Target, a bacterial transcriptional regulator of the XRE family: MRMHNPPHPGEVLKSLCLEPLGLSVTEAAEALGVSRKTLSSILNGRAGISPEMAIRLSMAFGTSAESWLNQQSMFDLWQAERRGPKPRVRRFKPTHREPNNGLEPTH

Starting antibody Fv: VH: EVQLVQSGAEVKKPGASVKVSCKASGYDIIFFPAHWVRQAPGQGLEWIGGIHLFIDQIKYRQKFQGRVTMTADTSTSTVYMELSSLRSEDTAVYYCARWGFNPDTGKYLKGLGVWGQGTLVTVSS VL: DVQVTQSPSSLSASVGDRVTITCRSSQSILNGDGKSYLSWYLHKPGKAPQLLIYEVSNRASGVPDRFSGSGSGTDFTLTISSLQPEDFATYYCMQEYKFQYTFGQGTKVEIK

Structure prediction before any mutation:
């Protein structure tokens, strides 16, 4: 089920994890074992949550790694559906052949 | 749309408890900490506490510690505040609230931008 | 707990006046991200509070540009550049620091 108005994953990390715990970016980067630049890119929305980062975050905050990856996917999907012109995509319909002698198609 | 709808007015006697509900619609309460604020007659706004479901953290203003309990039910998208050992000075309008949000950027507006309609709790003998 | 004090506690003003309200915290509320989470609210009897300003200086959606906020450290200001009839209300600042929230005592802006 899609989340309505999902927050950006970097905003979730900044506002729901770092800020309530009083952690600086430097302290959090050290605890996560990543560079400050890497963490800052995620917090500012310039980079997404990789699987490796999702694992580190799950270890640090006790959330599941899947939750972080799901949040990233839900945000990206929500943004794609809200913005820009809709793509031109034709729906494929199954191709049916009338049976010549009533035999069902194999496969 | 985003809405917070609170339970109706209550009249209580001193020493009783009250449990106010706040049903959220249009968003996931796990990602928006809920806050409770009250205003007693002739007084200003007073923060009571907040529940932060994402990191499983609850904080109360020290004044209310020991008398207030905040809970949530994610299956009904509802948060609750229960205040016990009621006194006449607990007579107030109680509000639930959450952060504002910009859906275009996916960022929080770090202030209480969405409010319930308020619940009047009257404590009288 | 961080304490927050507003001044003045009340003021009288006319439509068109410039109004300034101050809010002072008992300690710095500067977070590790370099931001202060100080917000301003308008409150009228019988209605829920309305967010005006968040993060010191950002107007909430739909808030007119006559409302502005400024400040840093412990001292913060709400300014209404030209008071309108709908602006007569009680104004509150609120600080957030490490998931703790404190309102100022309020400033009542009355018509004169």
């Amino acid at each position: 089920m899609r989340m309505h108005n999902p927050p950006h994953p970097g905003e979730v990390l900044k506002s729901l994890c770092l800020e309530p715990l009083g952690l600086s970016v430097t302290e959090a980067a050290e605890a996560l074992g990543v560079s400050r630049k890497t963490l800052s890119s995620i917090l500012n929305g310039r980079a997404g949550i990789s699987p490796e980062m999702a694992i580190r975050l799950s270890m640090a905050f006790g959330t599941s790694a899947e939750s972080w990856l799901n949040q990233q996917s839900m945000f990206d999907l929500w943004q794609a559906e809200r913005r820009g012109p809709k793509p031109r995509v034709r729906r494929f319909k199954p191709t049916h052949r009338e049976p010549n002698n009533g035999l069902e198609p194999t496969h | 749309e985003v809405q917070l709808v609170q339970s109706g007015a209550e009249v209580k006697k001193p020493g009783a408890s009250v449990k106010v509900s706040c049903k959220a619609s249009g968003y996931d309460i796990i990602f928006f900490p809920a806050h409770w604020v009250r205003q007693a007659p002739g007084q200003g706004l007073e923060w009571i506490g907040g529940i932060h479901l994402f990191i499983d953290q609850i904080k109360y203003r020290q004044k209310f510690q020991g008398r207030v309990t905040m809970t949530a039910d994610t299956s009904t998208s509802t948060v609750y505040m229960e205040l016990s050992s009621l006194r006449s000075e607990d007579t107030a309008v109680y509000y639930c609230a959450r952060w504002g949000f910009n859906p275009d950027t996916g960022k929080y507006l770090k202030g209480l931008g969405v409010w319930g309609q308020g619940t009047l709790v009257t404590v009288s003998s | 707990d961080v304490q927050v004090t507003q001044s003045p506690s009340s003021l009288s003003a006319s439509v068109g006046d410039r109004v300034t309200i101050t809010c002072r915290s008992s300690q710095s509320i500067l977070n590790g991200d370099g931001k202060s989470y100080l917000s301003w609210y308008l409150h009228k009897p019988g209605k829920a509070p309305q967010l005006l300003i968040y993060e010191v200086s950002n107007r909430a959606s739909g808030v007119p540009d006559r409302f502005s906020g400024s400040g840093s450290g412990t001292d913060f200001t709400l300014t209404i550049s030209s008071l309108q009839p709908e602006d007569f209300a009680t104004y509150y600042c609120m600080q957030e620091y490490k998931f703790q929230y404190t309102f100022g005592q309020g400033t009542k802006v009355e018509i004169k």

The site is largely helical. Target residues V12, L16, C17, P20, L21 and W68 offer a hydrophobic surface, with the charged E11, K14 and E19 close by. A loop running through M3 to H8 and the helical residues Q71, Q79 and R82 extend it.

Binder residues carry the prefix HC or LC for the heavy or light chain, and unprefixed residues belong to the target. Numbering is sequential along each chain. Each step mutates the parent, the best design so far. All structures and effects on binding described here are computed predictions, not measurements.

## Step 1: HC K107N and LC K98M

The HC K107N and LC K98M mutations spare predicted affinity for the target. HC N107 lies against E11 as the lysine does, and LC M98 takes over the contact with G22. Neither contact appears to need a positive charge. The starting design remains the parent.

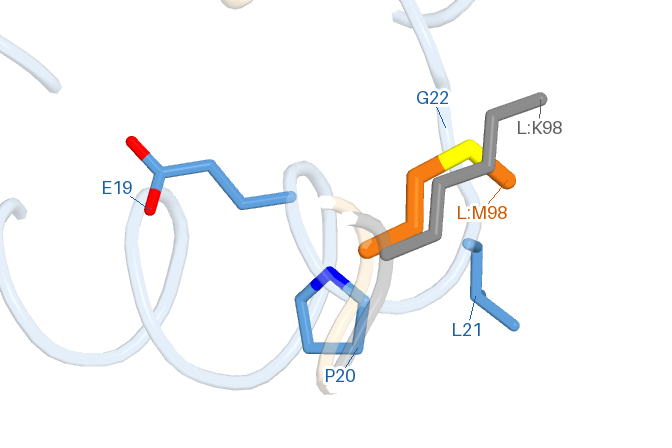
LC K98M beside E19, P20, L21 and G22, with the old side chain in gray, the new one in orange and target residues in blue. Throughout, dashed lines are the polar contacts of just the one model drawn; only those that persist from model to model count as bonds in the text.

## Step 2: HC T105M and HC G106L

For HC T105M with HC G106L, modelled binding deteriorates relative to the parent. HC G106 makes a backbone-to-backbone hydrogen bond with H8, which leucine exchanges for contacts with N5, F75 and W78. HC T105 only grazes H8 and F75, and methionine finds no lasting partner. CDR-H1 also loses contacts with M3 and P7. Glycine may permit a close backbone approach that leucine prevents, although the two mutations are not tested separately. Both are dropped.

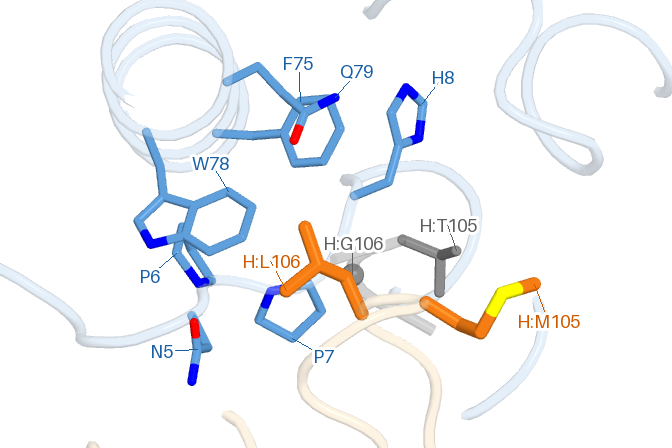
HC G106L and HC T105M with the N5 to H8 loop, F75, W78 and Q79.

## Step 3: LC Y37H

In the LC Y37H variant, predicted recognition of the target is about equal to the parent's. Tyrosine rests against E19, whereas the smaller histidine hardly reaches it. Meanwhile LC D33 meets E19, and LC K35 no longer sits near the like charge of K14. These changes may offset one another. The tyrosine stays.

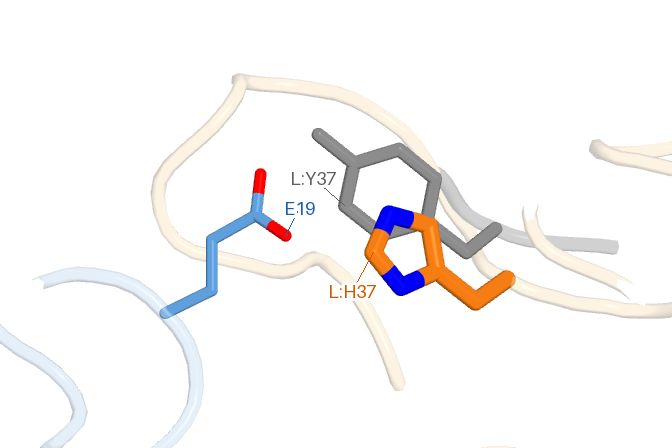
LC Y37H beside E19.

## Step 4: LC E96Q

The LC E96Q variant is expected to bind about as strongly as the parent. Glutamine removes a negative charge near E19 but forms no stable contact itself. Elsewhere, HC I55 reaches L21, HC F32 leaves P7 and HC D104 loses its hydrogen bond to Q79. Relieving an apparent repulsion brings no net benefit here, and the mutation is not kept.

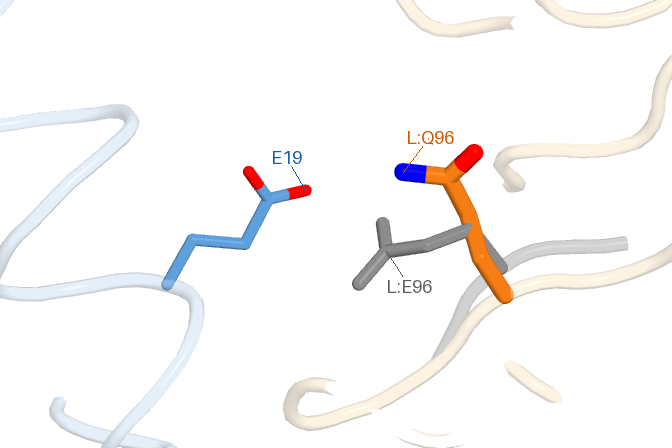
LC E96Q near E19.

## Step 5: HC F31Y

HC F31Y retains the parent's computed affinity. Phenylalanine touches M3, P7, V12 and Q71. Tyrosine adds a hydrogen bond to Q71 but gives up P7, and the backbone bond from HC P103 to Q79 disappears. The site seems to accept a hydroxyl without rewarding it, so the parent stands.

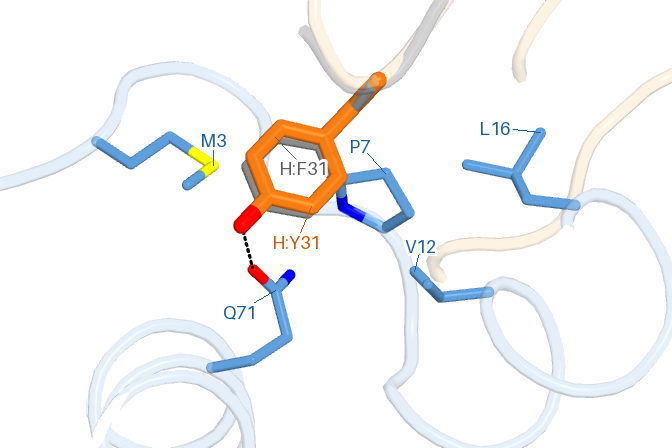
HC F31Y among M3, P7, V12, L16 and Q71.

## Step 6: HC F101V and HC D104S

With HC F101V and HC D104S in place, predicted binding is about the same as for the parent. Valine keeps the ring's contacts with N5 and P7 and adds a backbone hydrogen bond to N5. Serine preserves the backbone bond to Q79, while the salt bridge with R82 becomes a hydrogen bond. The heavy chain also gains contact with H4 and loses it with M3. Smaller side chains apparently suffice to hold the same partners, but neither mutation is carried forward.

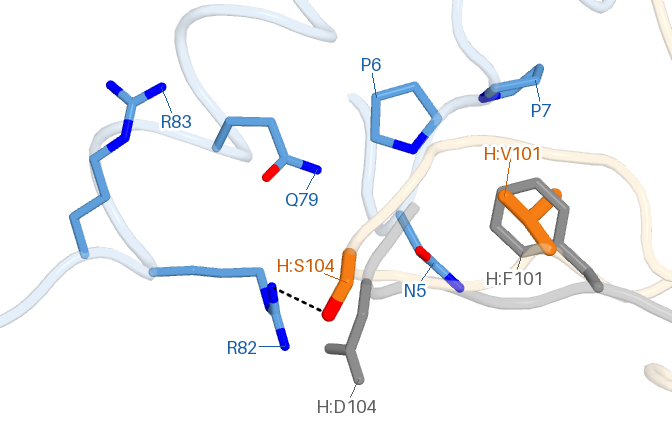
HC F101V and HC D104S with N5, P6, P7, Q79, R82 and R83.

## Step 7: HC Q57L and LC N31Y

Together, HC Q57L and LC N31Y boost predicted affinity. HC Q57 brushes P20, and leucine brushes both P20 and L21, placing a nonpolar group by a nonpolar surface. LC N31 scarcely reaches E19, whereas tyrosine lies against it. Around them, HC I55 shifts from P20 to L21, LC D33 forms a salt bridge with K14, and HC F31 and HC F32 leave P7. Better coverage of E19 to L21 plausibly explains the gain, though neither mutation can be credited alone. This variant becomes the parent.

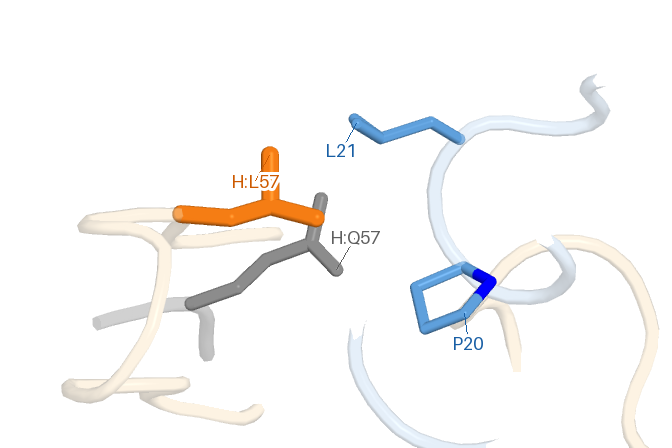
HC Q57L beside P20 and L21.

## Step 8: HC I55L and HC K107R

For HC I55L with HC K107R, modelled binding persists essentially unchanged from the new parent. Leucine covers C17 and L21 just as isoleucine does. HC K107 only skims E11 in this parent, while arginine forms a salt bridge with it and a hydrogen bond to the L43 backbone. The contacts do not explain why these additions bring no gain. The pair is set aside.

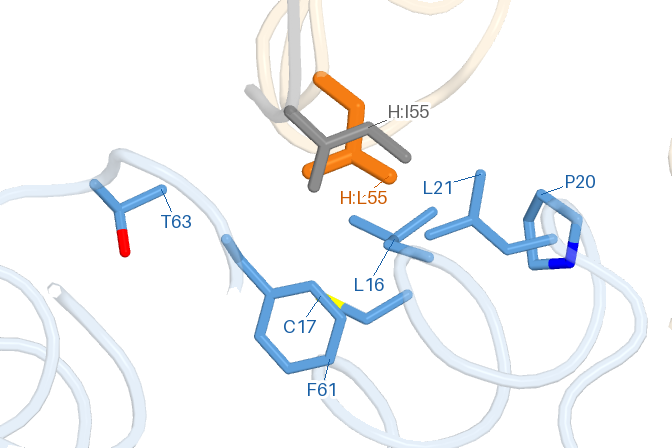
HC I55L among L16, C17, P20, L21, F61 and T63.

## Step 9: HC H52N

In the HC H52N variant, predicted recognition of the target improves over the parent. Histidine hydrogen-bonds to the L16 backbone and presses against L16 and P20. Asparagine keeps only the hydrogen bond. HC L57 now settles onto P20, and HC F31 and HC F32 return to P7, although the salt bridge between LC D33 and K14 is lost. The smaller side chain may let its neighbours fit more closely while still satisfying the target's backbone. HC H52N joins the parent.

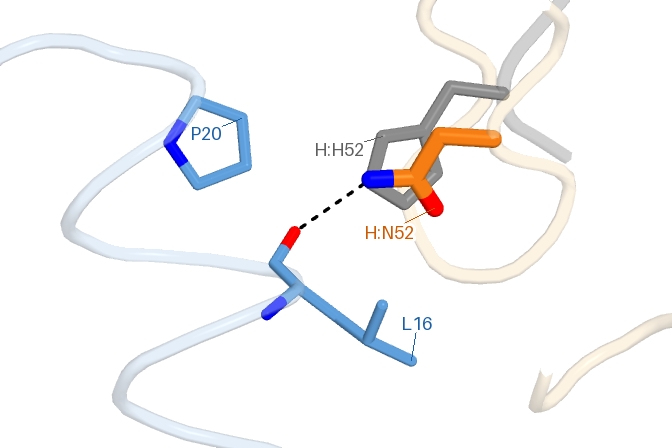
HC H52N beside L16 and P20.

## Step 10: HC F101I

The HC F101I variant is expected to bind about as strongly as the parent. Isoleucine meets N5 and P7 just as phenylalanine does. Along with the valine in step 6, this suggests that a hydrophobic side chain serves here without being aromatic. The parent keeps its phenylalanine.

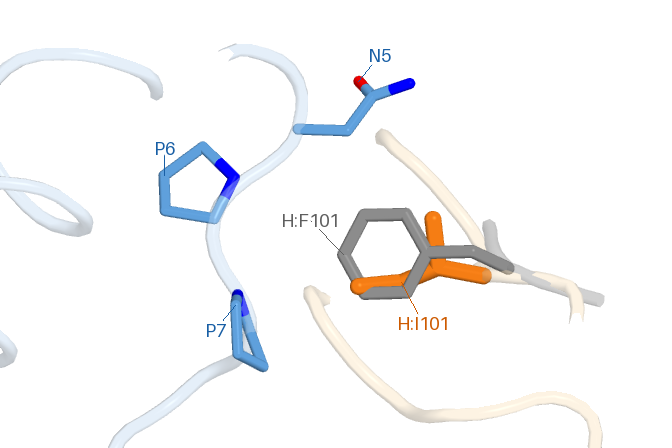
HC F101I beside N5, P6 and P7.

## Step 11: HC G26Q and HC Y108H

HC G26Q with HC Y108H leaves computed affinity diminished versus the parent. Histidine preserves the tyrosine's contacts with P7, E11, S15 and L16 and its backbone bond to E11, and adds a hydrogen bond to S15. HC position 26 stays at the fringe, near H4. The contacts offer no clear cause. A smaller, more polar ring may cover the site less well, or CDR-H1 may depend on glycine's flexibility. Both mutations are discarded.

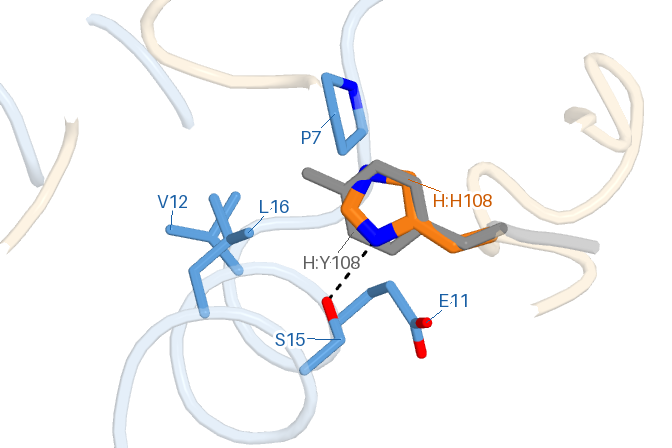
HC Y108H with P7, E11, V12, S15 and L16.

## Step 12: HC F31L and HC I55W

With HC F31L and HC I55W in place, predicted binding is weaker than for the parent. Leucine holds P7 and V12 but loses the phenylalanine's reach to M3 and Q71. Tryptophan keeps C17 and L21 and extends to F61, hydrogen-bonding to its backbone. The cost could come from lost coverage at HC position 31, excess bulk at HC position 55, or both. The parent is unchanged.

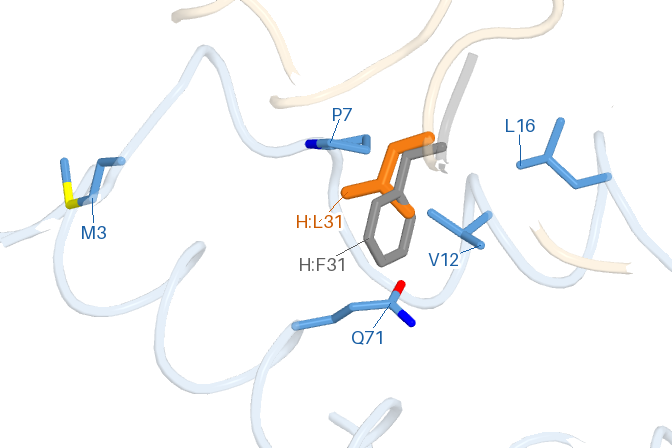
HC F31L among M3, P7, V12, L16 and Q71.

## Step 13: HC G100T and LC L30Q

The HC G100T and LC L30Q mutations leave predicted affinity about where it is. Neither position engages the target consistently before or after the change, which probably explains the tolerance. Neither mutation is adopted.

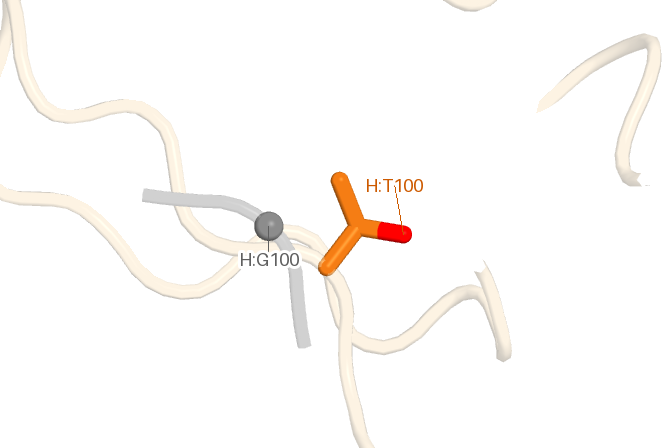
HC G100T, with no target residue close enough to be drawn.

## Step 14: HC F54N

For HC F54N, modelled binding deteriorates relative to the parent. Phenylalanine nestles among V12, L16, C17, T63 and W68. Asparagine lies against L16 alone and makes a backbone hydrogen bond to T63, while HC D104 loses its bond to Q79. A small polar group apparently cannot replace a ring buried in this mostly hydrophobic pocket. The phenylalanine stays.

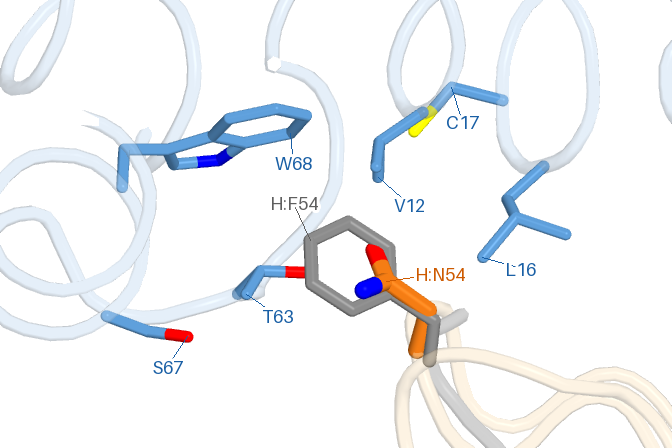
HC F54N among V12, L16, C17, T63, S67 and W68.

## The final design

The best design comes from step 9 and carries HC H52N, HC Q57L and LC N31Y. It is predicted to bind far better than the starting design, and its interface is modelled with confidence.

Final sequence: VH: EVQLVQSGAEVKKPGASVKVSCKASGYDIIFFPAHWVRQAPGQGLEWIGGINLFIDLIKYRQKFQGRVTMTADTSTSTVYMELSSLRSEDTAVYYCARWGFNPDTGKYLKGLGVWGQGTLVTVSS VL: DVQVTQSPSSLSASVGDRVTITCRSSQSILYGDGKSYLSWYLHKPGKAPQLLIYEVSNRASGVPDRFSGSGSGTDFTLTISSLQPEDFATYYCMQEYKFQYTFGQGTKVEIK

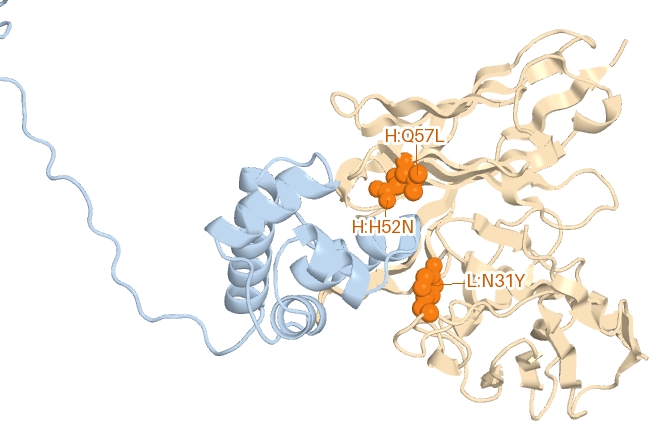
The whole final complex, with the target in pale blue, the binder in pale orange and the side chains that differ from the start as orange spheres.

## What this target wants

The predictions favor aromatic coverage of the surface around P7, V12 and L16. The clearest case is HC F54, where a single mutation to asparagine weakens computed binding. HC F31, which also accepts tyrosine, and HC Y108 contribute further rings, as does the untested HC W99. Around L16 to L21, they favor a small hydrogen-bonding residue at HC position 52, isoleucine or leucine at HC position 55, and HC L57 paired with LC Y31.

Polar contacts complete the modelled interface: HC G106 bonds to the H8 backbone, HC K110 pairs with E19, and HC D104 pairs with R82. HC positions 101, 104 and 107 tolerate the substitutions tried, and extra hydrogen bonds or salt bridges do not reliably raise predicted affinity.

The predictions argue against a small polar residue at HC position 54. They also disfavor three combinations whose individual effects remain unresolved: HC T105M with HC G106L, HC G26Q with HC Y108H, and HC F31L with HC I55W.